# Mutating a nanobody against a cyclophilin-like protein

Target sequence: MKRLRVYTKATGFVEIELLYDRNPKTVNAVLRVLPIESMALRWGDEVYFEVPVYIEKENAQEIVEKGDVAYWDTGHCICIFFGPTPATMRDEIRAAEPVNVFGRVIGDPEVFRRVRSGDKIRLELVRS

Starting nanobody sequence: EVQLVESGGGLVQAGGSLRLSCVASGITFSFIMQAWYRQPPGNERDWVATIDRGFTEYADSVKGRFTVSRDNAKNTLYLQMNSLEPEDTATYYCWDFGYKIWGQGTLVTVSS

Predicted structure:
């Protein structure tokens, strides 16, 4: 079973399980461009970073779960959600617009709170 | 021709204020995100402030002293810097995420 890991200096390596059942085209598109090196950006309790993936919305959703990893087609970014964003109302986690959820953080997504805009970020394949 | 041009930098005494401007030409600012970064002499470029889809965020070191804003009619991004400290000395850059472009920078020197 393929897994990804994301690395920043602030977090170390954090593993991500792939959710093929939700957005299989998105999973495959991301796999084809690994490894990815980029620059992290913060938007509340979301970390996002540009990736060389150019696909459309698939089974996109606006309300996401803590630890969800998604692709945002408008910005060509991968997004990691760990809590409320500036778009959030009440106790939900809400993306700015519908996103293709394709992964879930393994372990505690709160570690991403350490990440600041401008931090280097790397996403790569892990094989077991 | 697409470019971002920063201005408003200069020499200022500690405790003073400056207002930086970043004018976009050849494009309008994207709706996604603009940011100010700074590069202190001999150091890496550090994030300062973001204005992103109606929301602003600031680095801890500038929070409460700096304010980012955008005037869409003038196609201009601003950074109001108050209570300046010598540690704020840097070249300041604006950045537009949607177009992936940087300005050329404007130097701010804060003297004691």
């Amino acid at each position: 079973m393929k897994r990804l890991r994301v690395y920043t200096k602030a977090t170390g390596f954090v593993e991500i399980e792939l959710l093929y059942d939700r957005n299989p085209k998105t999973v495959n598109a991301v796999l084809r461009v690994l490894p990815i090196e980029s620059m992290a950006l913060r938007w509340g309790d979301e970390v996002y970073f540009e990736v060389p993936v150019y696909i459309e919305k698939e089974n996109a959703q606006e309300i996401v779960e803590k630890g969800d990893v998604a692709y945002w087609d408008t910005g060509h970014c991968i997004c990691i959600f760990f809590g409320p964003t500036p778009a959030t109302m009440r106790d939900e986690i809400r993306a700015a617009e519908p996103v293709n959820v394709f992964g879930r953080v393994i372990g505690d997504p709160e570690v991403f709170r350490r990440v600041r805009s401008g931090d280097k970020i790397r996403l790569e394949l892990v094989r077991s | 021709e697409v470019q971002l041009v920063e201005s408003g930098g200069g020499l200022v005494q500690a405790g003073g204020s400056l207002r930086l401007s970043c004018v976009a030409s050849g494009i309008t600012f994207s709706f996604i995100m603009q940011a100010w970064y700074r590069q202190p002499p001999g150091n890496e470029r550090d994030w300062v402030a973001t204005i992103d889809r109606g929301f602003t965020e600031y680095a801890d070191s500038v929070k409460g002293r700096f304010t980012v804003s955008r005037d869409n009619a003038k196609n201009t991004l601003y950074l109001q810097m108050n209570s300046l400290e010598p540690e704020d000395t840097a070249t300041y850059y604006c950045w537009d995420f949607g177009y992936k472009i940087w300005g050329q920078g404007t130097l701010v020197t804060v003297s004691s």

The target is a cyclophilin TM1367-like domain-containing protein from the TACK group of archaea. Its site combines aromatic residues (Trp43, Tyr48, Trp72), other nonpolar ones (Met39, Leu41, Cys77, Pro86) and the charged Glu50 and Arg116.

The starting binder rests its CDR1 loop on target Leu41 and Trp72, CDR2 around Trp43, and CDR3 against Glu50, while its framework reaches Met39, Arg116 and Ser117. Residues are numbered sequentially along each chain, not by an antibody scheme. All structures and effects on binding here are computed estimates, not measurements.

## 1. E57W

Is the effect of E57W on predicted affinity positive, negative, or null?

Prediction: Negative, so the starting design remains the running best. Binder Glu57, in CDR2, only grazes target Arg42. With tryptophan there, the binder cannot be placed reliably. The bulky ring may fit poorly, or the negative charge may be missed.

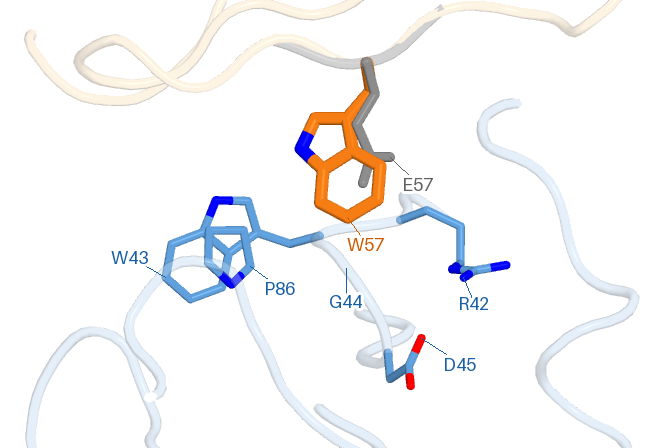
E57W laid onto the earlier pose, with the old side chain gray, the new one orange and target residues, including Arg42 and Trp43, blue. The close-ups each come from a single predicted structure, whose polar contacts are dashed; the text goes by what most predictions agree on, which may be fewer bonds.

## 2. E57D

How does predicted affinity change with E57D?

Prediction: It rises, and E57D is carried forward. Binder Asp57 brushes target Arg42 just as glutamate does, so the contacts do not explain the gain. Possibly the shorter, less flexible side chain holds the same charge in a better place.

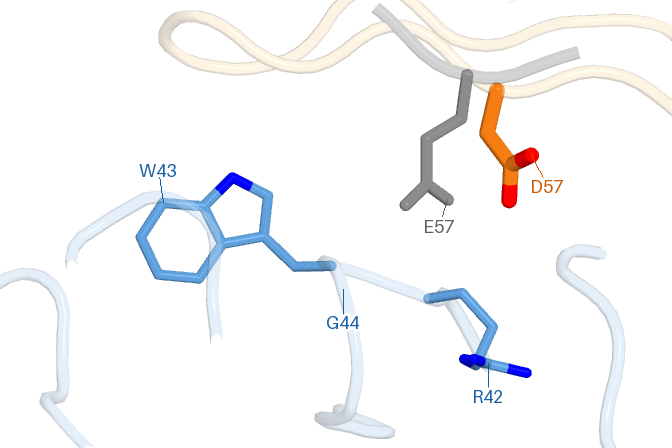
E57D beside target Arg42, Trp43 and Gly44.

## 3. K100N

Is K100N expected to make the binder stick better to the target?

Prediction: No, it makes binding worse. Binder Lys100, in CDR3, lies against target Glu50 and forms a salt bridge with it. The asparagine design has no dependable pose, plausibly because a short, neutral amide cannot replace that charge pairing.

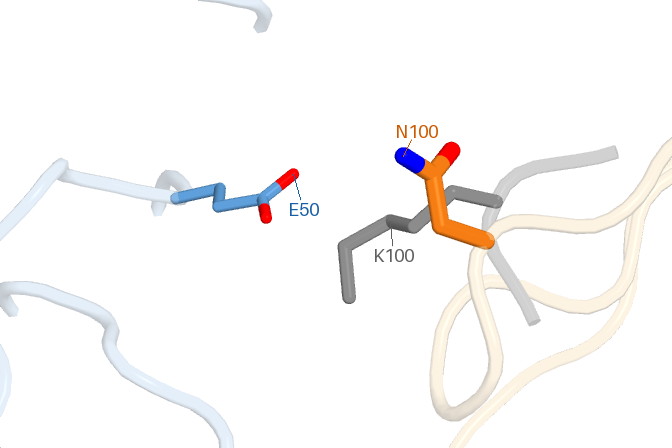
K100N beside target Glu50.

## 4. R53K

Is the R53K design predicted to bind more tightly than the running best?

Prediction: No, far less tightly. Binder Arg53, in CDR2, rests on target Trp43, and with lysine the binding geometry becomes uncertain. Since the charge is retained, arginine's reach or its flat guanidinium group, which suits aromatic rings, may be what matters.

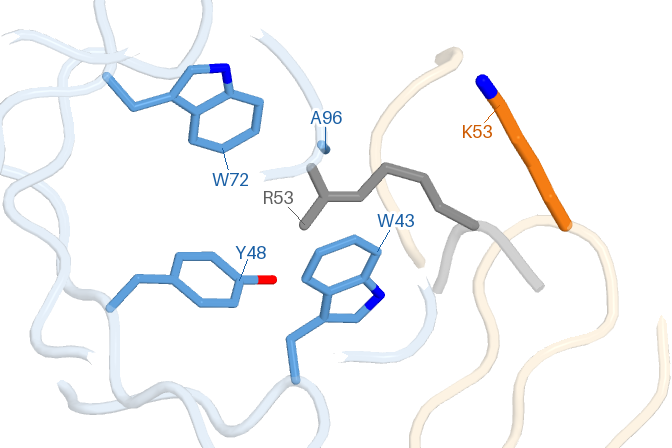
R53K laid onto the earlier pose, near target Trp43, Tyr48, Trp72 and Ala96.

## 5. F97L

Does F97L have a positive, negative, or null effect on computed affinity?

Prediction: Positive, and F97L joins E57D in the running best. In CDR3, binder Phe97 contacts target Leu41, Tyr48 and Cys77, whereas Leu97 sits against Glu50, Trp72, Gly75 and Cys77.

Elsewhere, binder Ile32 gains contact with target Thr74, binder Trp47 meets target Met39, and binder Asp57 forms a hydrogen bond to target Ser117. Binder Met33 and Phe55 lose touch with target Leu41 and Gly44, respectively. The smaller hydrophobic side chain may let the whole interface settle more comfortably.

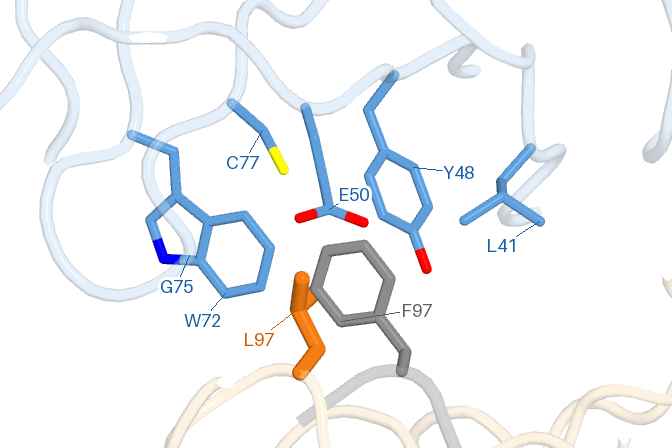
F97L among target Leu41, Tyr48, Glu50, Trp72, Gly75 and Cys77.

## 6. R53G

What happens to predicted affinity with R53G?

Prediction: It falls sharply. Binder Arg53 now lies against both Trp43 and Trp72 of the target, and the glycine design finds no convincing placement. Removing the side chain presumably gives up this packing and may also loosen CDR2.

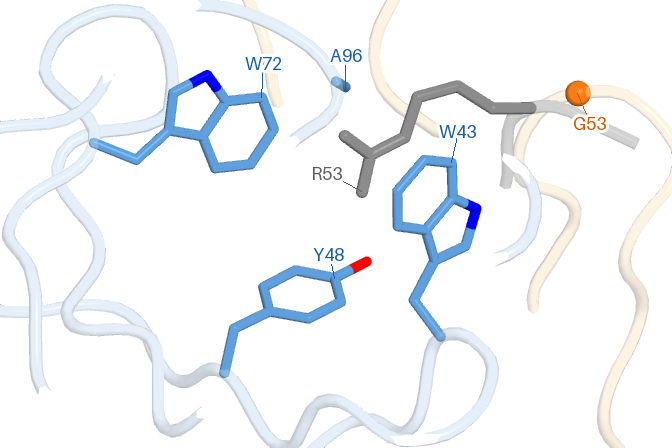
R53G laid onto the earlier pose, near target Trp43, Tyr48, Trp72 and Ala96.

## 7. F55M

Should we expect F55M to help the binder hold on to the target?

Prediction: Yes, it improves binding, and the running best becomes E57D/F97L/F55M. Binder Phe55, in CDR2, contacts target Trp43. Met55 keeps that contact and also reaches target Pro86, perhaps because a flexible nonpolar chain follows this surface better than a rigid ring.

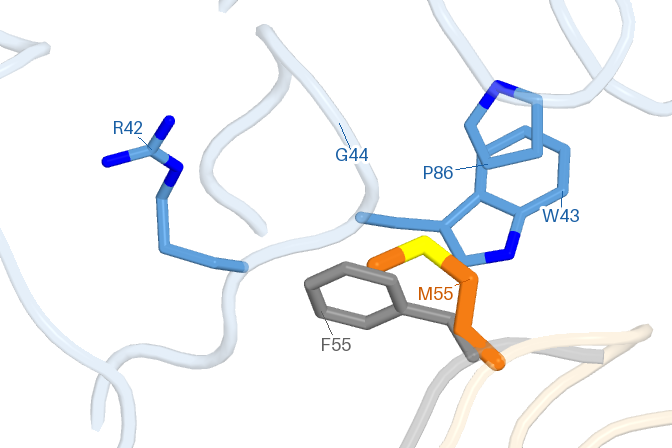
F55M beside target Arg42, Trp43, Gly44 and Pro86.

## 8. D52I

Does the modelled D52I design bind more tightly than the running best?

Prediction: No, much less tightly. Binder Asp52, in CDR2, nestles against target Trp43 and Tyr48, with a backbone hydrogen bond to Trp43 and a hydrogen bond to Tyr48. Ile52 touches target Trp43 and Trp72 but makes neither bond, and the binder shifts.

Binder Thr50 picks up target Trp43, and binder Met55 picks up target Ala87 and Ala96. However, binder Trp47 leaves target Met39 and Gly118, and binder Arg53 loses its backbone hydrogen bond to target Trp43. The new packing apparently cannot replace polar bonds that hold the loop in position.

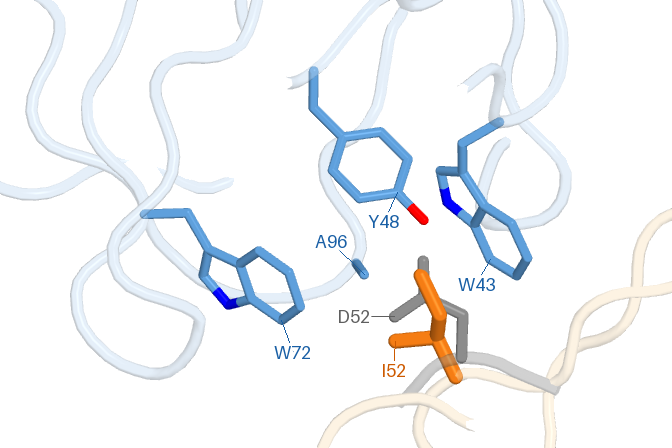
D52I with the old binder laid onto the new pose, near target Trp43, Tyr48, Trp72 and Ala96.

## 9. T56V

Is the predicted effect of T56V on affinity positive, negative, or null?

Prediction: Negative. This CDR2 mutation swaps a hydroxyl for a methyl group, and neither residue keeps a consistent contact with the target. Binder Ile32 loses touch with target Thr74, but the contacts give no clear explanation for the decline.

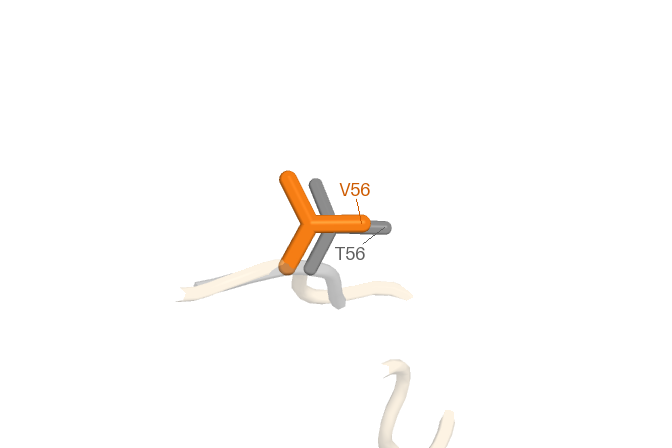
T56V, with no target residue close enough to be drawn.

## 10. L97Y

How does predicted affinity respond to L97Y?

Prediction: It drops steeply. Binder Leu97 fits against target Glu50, Trp72 and Gly75, while tyrosine leaves the pose unresolved. Phenylalanine also fares worse than leucine, which suggests that this spot has little room for an aromatic ring.

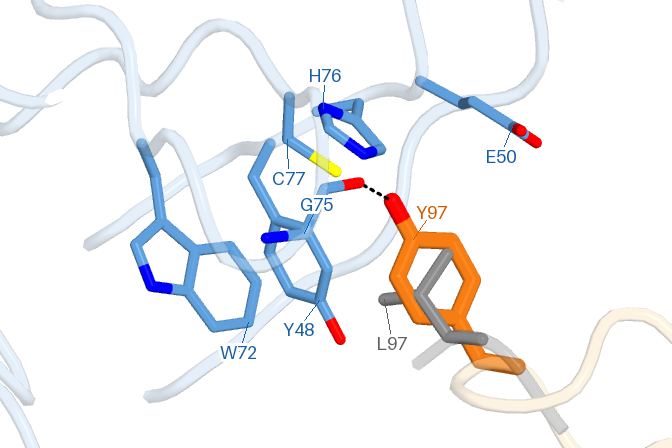
L97Y among target Tyr48, Glu50, Trp72, Gly75, His76 and Cys77.

## 11. R53F

Is R53F predicted to strengthen the binder's grip?

Prediction: No, it makes binding far worse. Binder Arg53 makes a backbone hydrogen bond to target Trp43 and leans on both Trp43 and Trp72. No reliable pose emerges with phenylalanine, so a flat side chain without arginine's charge and reach seems insufficient.

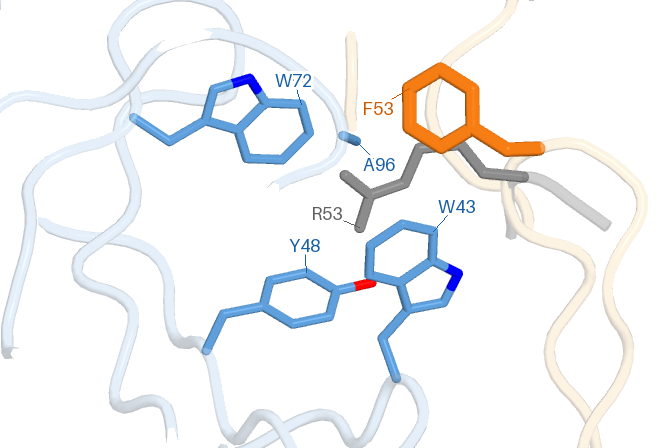
R53F beside target Trp43, Tyr48, Trp72 and Ala96.

## 12. R53K

With F97L and F55M now present, is the R53K design expected to bind more tightly than the running best?

Prediction: No, again far less tightly. The arrangement of binder Arg53 against target Trp43 and Trp72 gives way to an uncertain pose. Lysine's compact charged tip appears to be a poor substitute for guanidinium in either background.

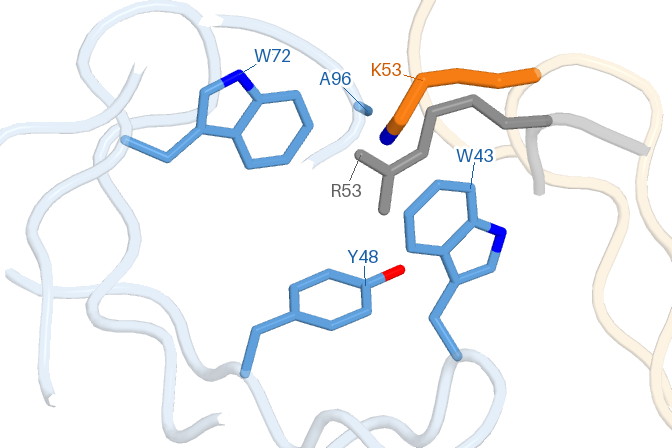
R53K beside target Trp43, Tyr48, Trp72 and Ala96.

## 13. R53Q

Is R53Q positive, negative, or null for modelled affinity?

Prediction: Strongly negative. The glutamine design cannot be positioned with confidence. Glutamine can form hydrogen bonds, but it is shorter and neutral, so it would lose any cation–π attraction between binder Arg53 and target Trp43 and Trp72.

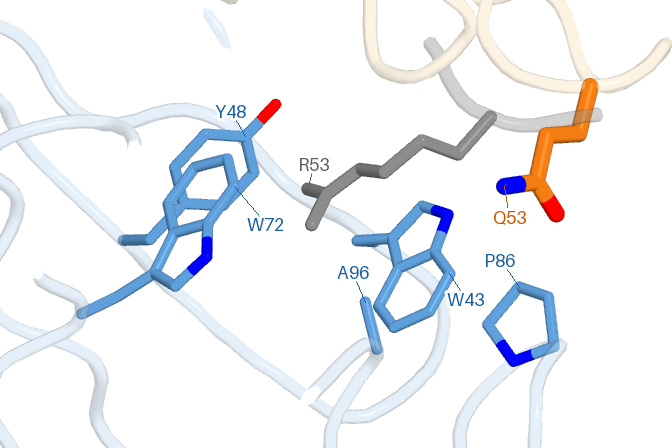
R53Q near target Trp43, Tyr48, Trp72, Pro86 and Ala96.

## 14. M55I

What change in predicted affinity results from M55I?

Prediction: It holds roughly steady, and the running best keeps Met55. Binder Ile55 covers target Trp43 and Pro86 as methionine does, although binder Arg53 loses its backbone hydrogen bond to Trp43. Either nonaromatic hydrophobic side chain seems to suit this patch.

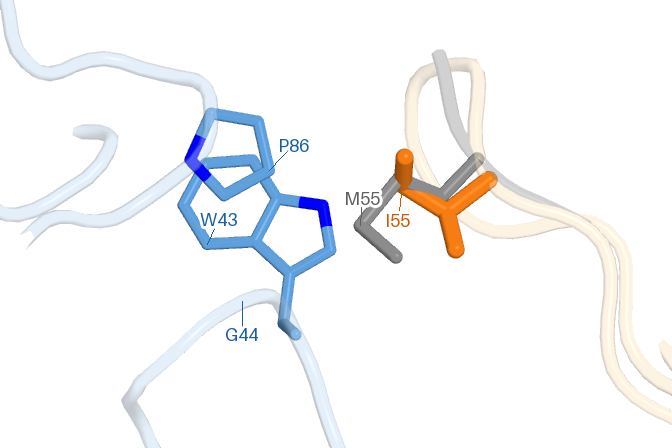
M55I beside target Trp43, Gly44 and Pro86.

## 15. D57T

Does D57T make the modelled binder stick better?

Prediction: No, it makes binding much worse. Binder Asp57 both presses against target Ser117 and hydrogen-bonds to it. Thr57 keeps only the bond, and binder Ile32 loses contact with target Thr74. These changes look small for so large a drop, and the loss of negative charge near target Arg42 may contribute.

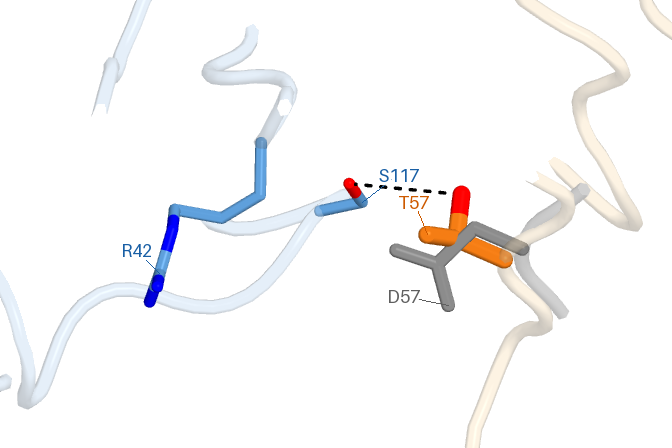
D57T beside target Arg42 and Ser117.

## 16. G98L

Is the G98L design computed to bind more tightly than the running best?

Prediction: Yes, more tightly, and G98L is carried forward. Binder Gly98, in CDR3, has no lasting target contact. Leu98 just skims target Thr74, while binder Ile32 loses its contact with that residue. This exchange hardly explains the gain, though replacing glycine may stiffen the loop.

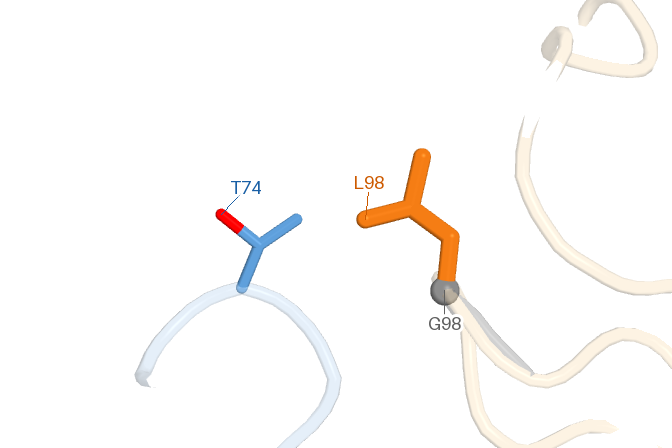
G98L beside target Thr74.

## 17. D52I

With G98L in place, how does D52I change predicted affinity?

Prediction: It falls a long way. Binder Asp52 has its backbone hydrogen bond to target Trp43, and both touches and hydrogen-bonds to target Tyr48. This time isoleucine yields no trustworthy pose, which supports the idea that aspartate anchors CDR2.

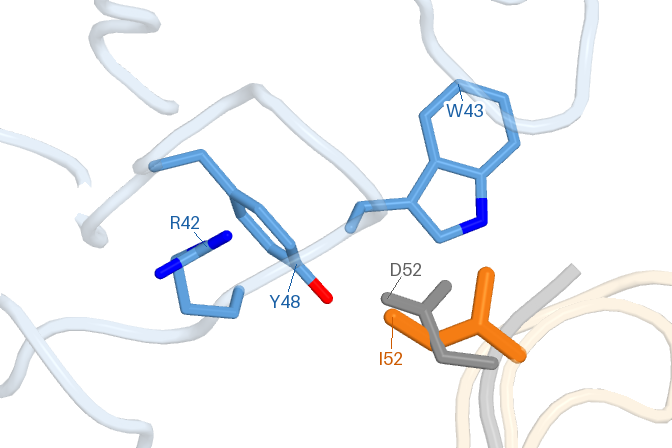
D52I laid onto the earlier pose, near target Arg42, Trp43 and Tyr48.

## The overall best design

The best design is F55M/E57D/F97L/G98L. It is predicted to bind far better than the starting nanobody, and its interface is modelled with confidence.

Final sequence: EVQLVESGGGLVQAGGSLRLSCVASGITFSFIMQAWYRQPPGNERDWVATIDRGMTDYADSVKGRFTVSRDNAKNTLYLQMNSLEPEDTATYYCWDLLYKIWGQGTLVTVSS

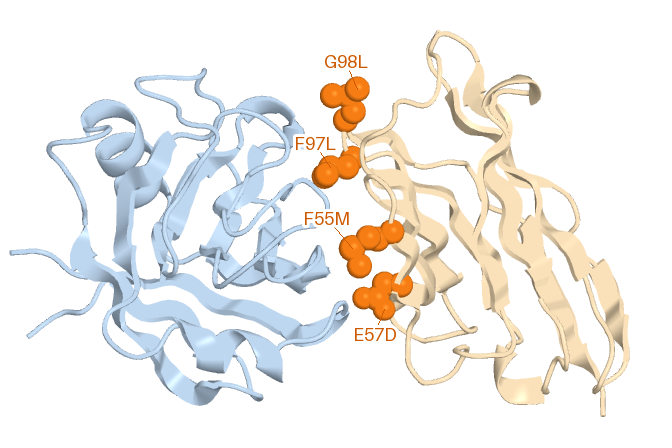
The whole final complex, with the target pale blue, the binder pale orange and the side chains of F55M/E57D/F97L/G98L as orange spheres.

## What does this target want from a binder?

The predictions favor a CDR2 built on Asp52 and Arg53. Binder Asp52 hydrogen-bonds to target Trp43 and Tyr48, while binder Arg53 lies against target Trp43 and Trp72. Binder position 55 does best with a nonaromatic hydrophobic side chain, methionine or isoleucine, against target Trp43 and Pro86. Binder position 57 favors the short, acidic aspartate beside target Ser117.

In CDR3, the predictions favor leucine at 97, against target Glu50, Trp72, Gly75 and Cys77, and lysine at 100 for the salt bridge to Glu50. Leucine is also preferred to glycine at 98, despite little contact.

Other binder residues complete the modelled interface but are untested: Ile32 on target Trp72, Met33 on target Leu41, Trp47 on target Met39, Ser117 and Gly118, and Asp60 paired with target Arg116.

The binder changes to avoid, according to the predictions, are isoleucine at 52; lysine, glycine, phenylalanine or glutamine at 53; valine at 56; tryptophan or threonine at 57; phenylalanine or tyrosine at 97; and asparagine at 100. Overall, they favor keeping the charged anchors and fitting moderately sized nonpolar side chains around them.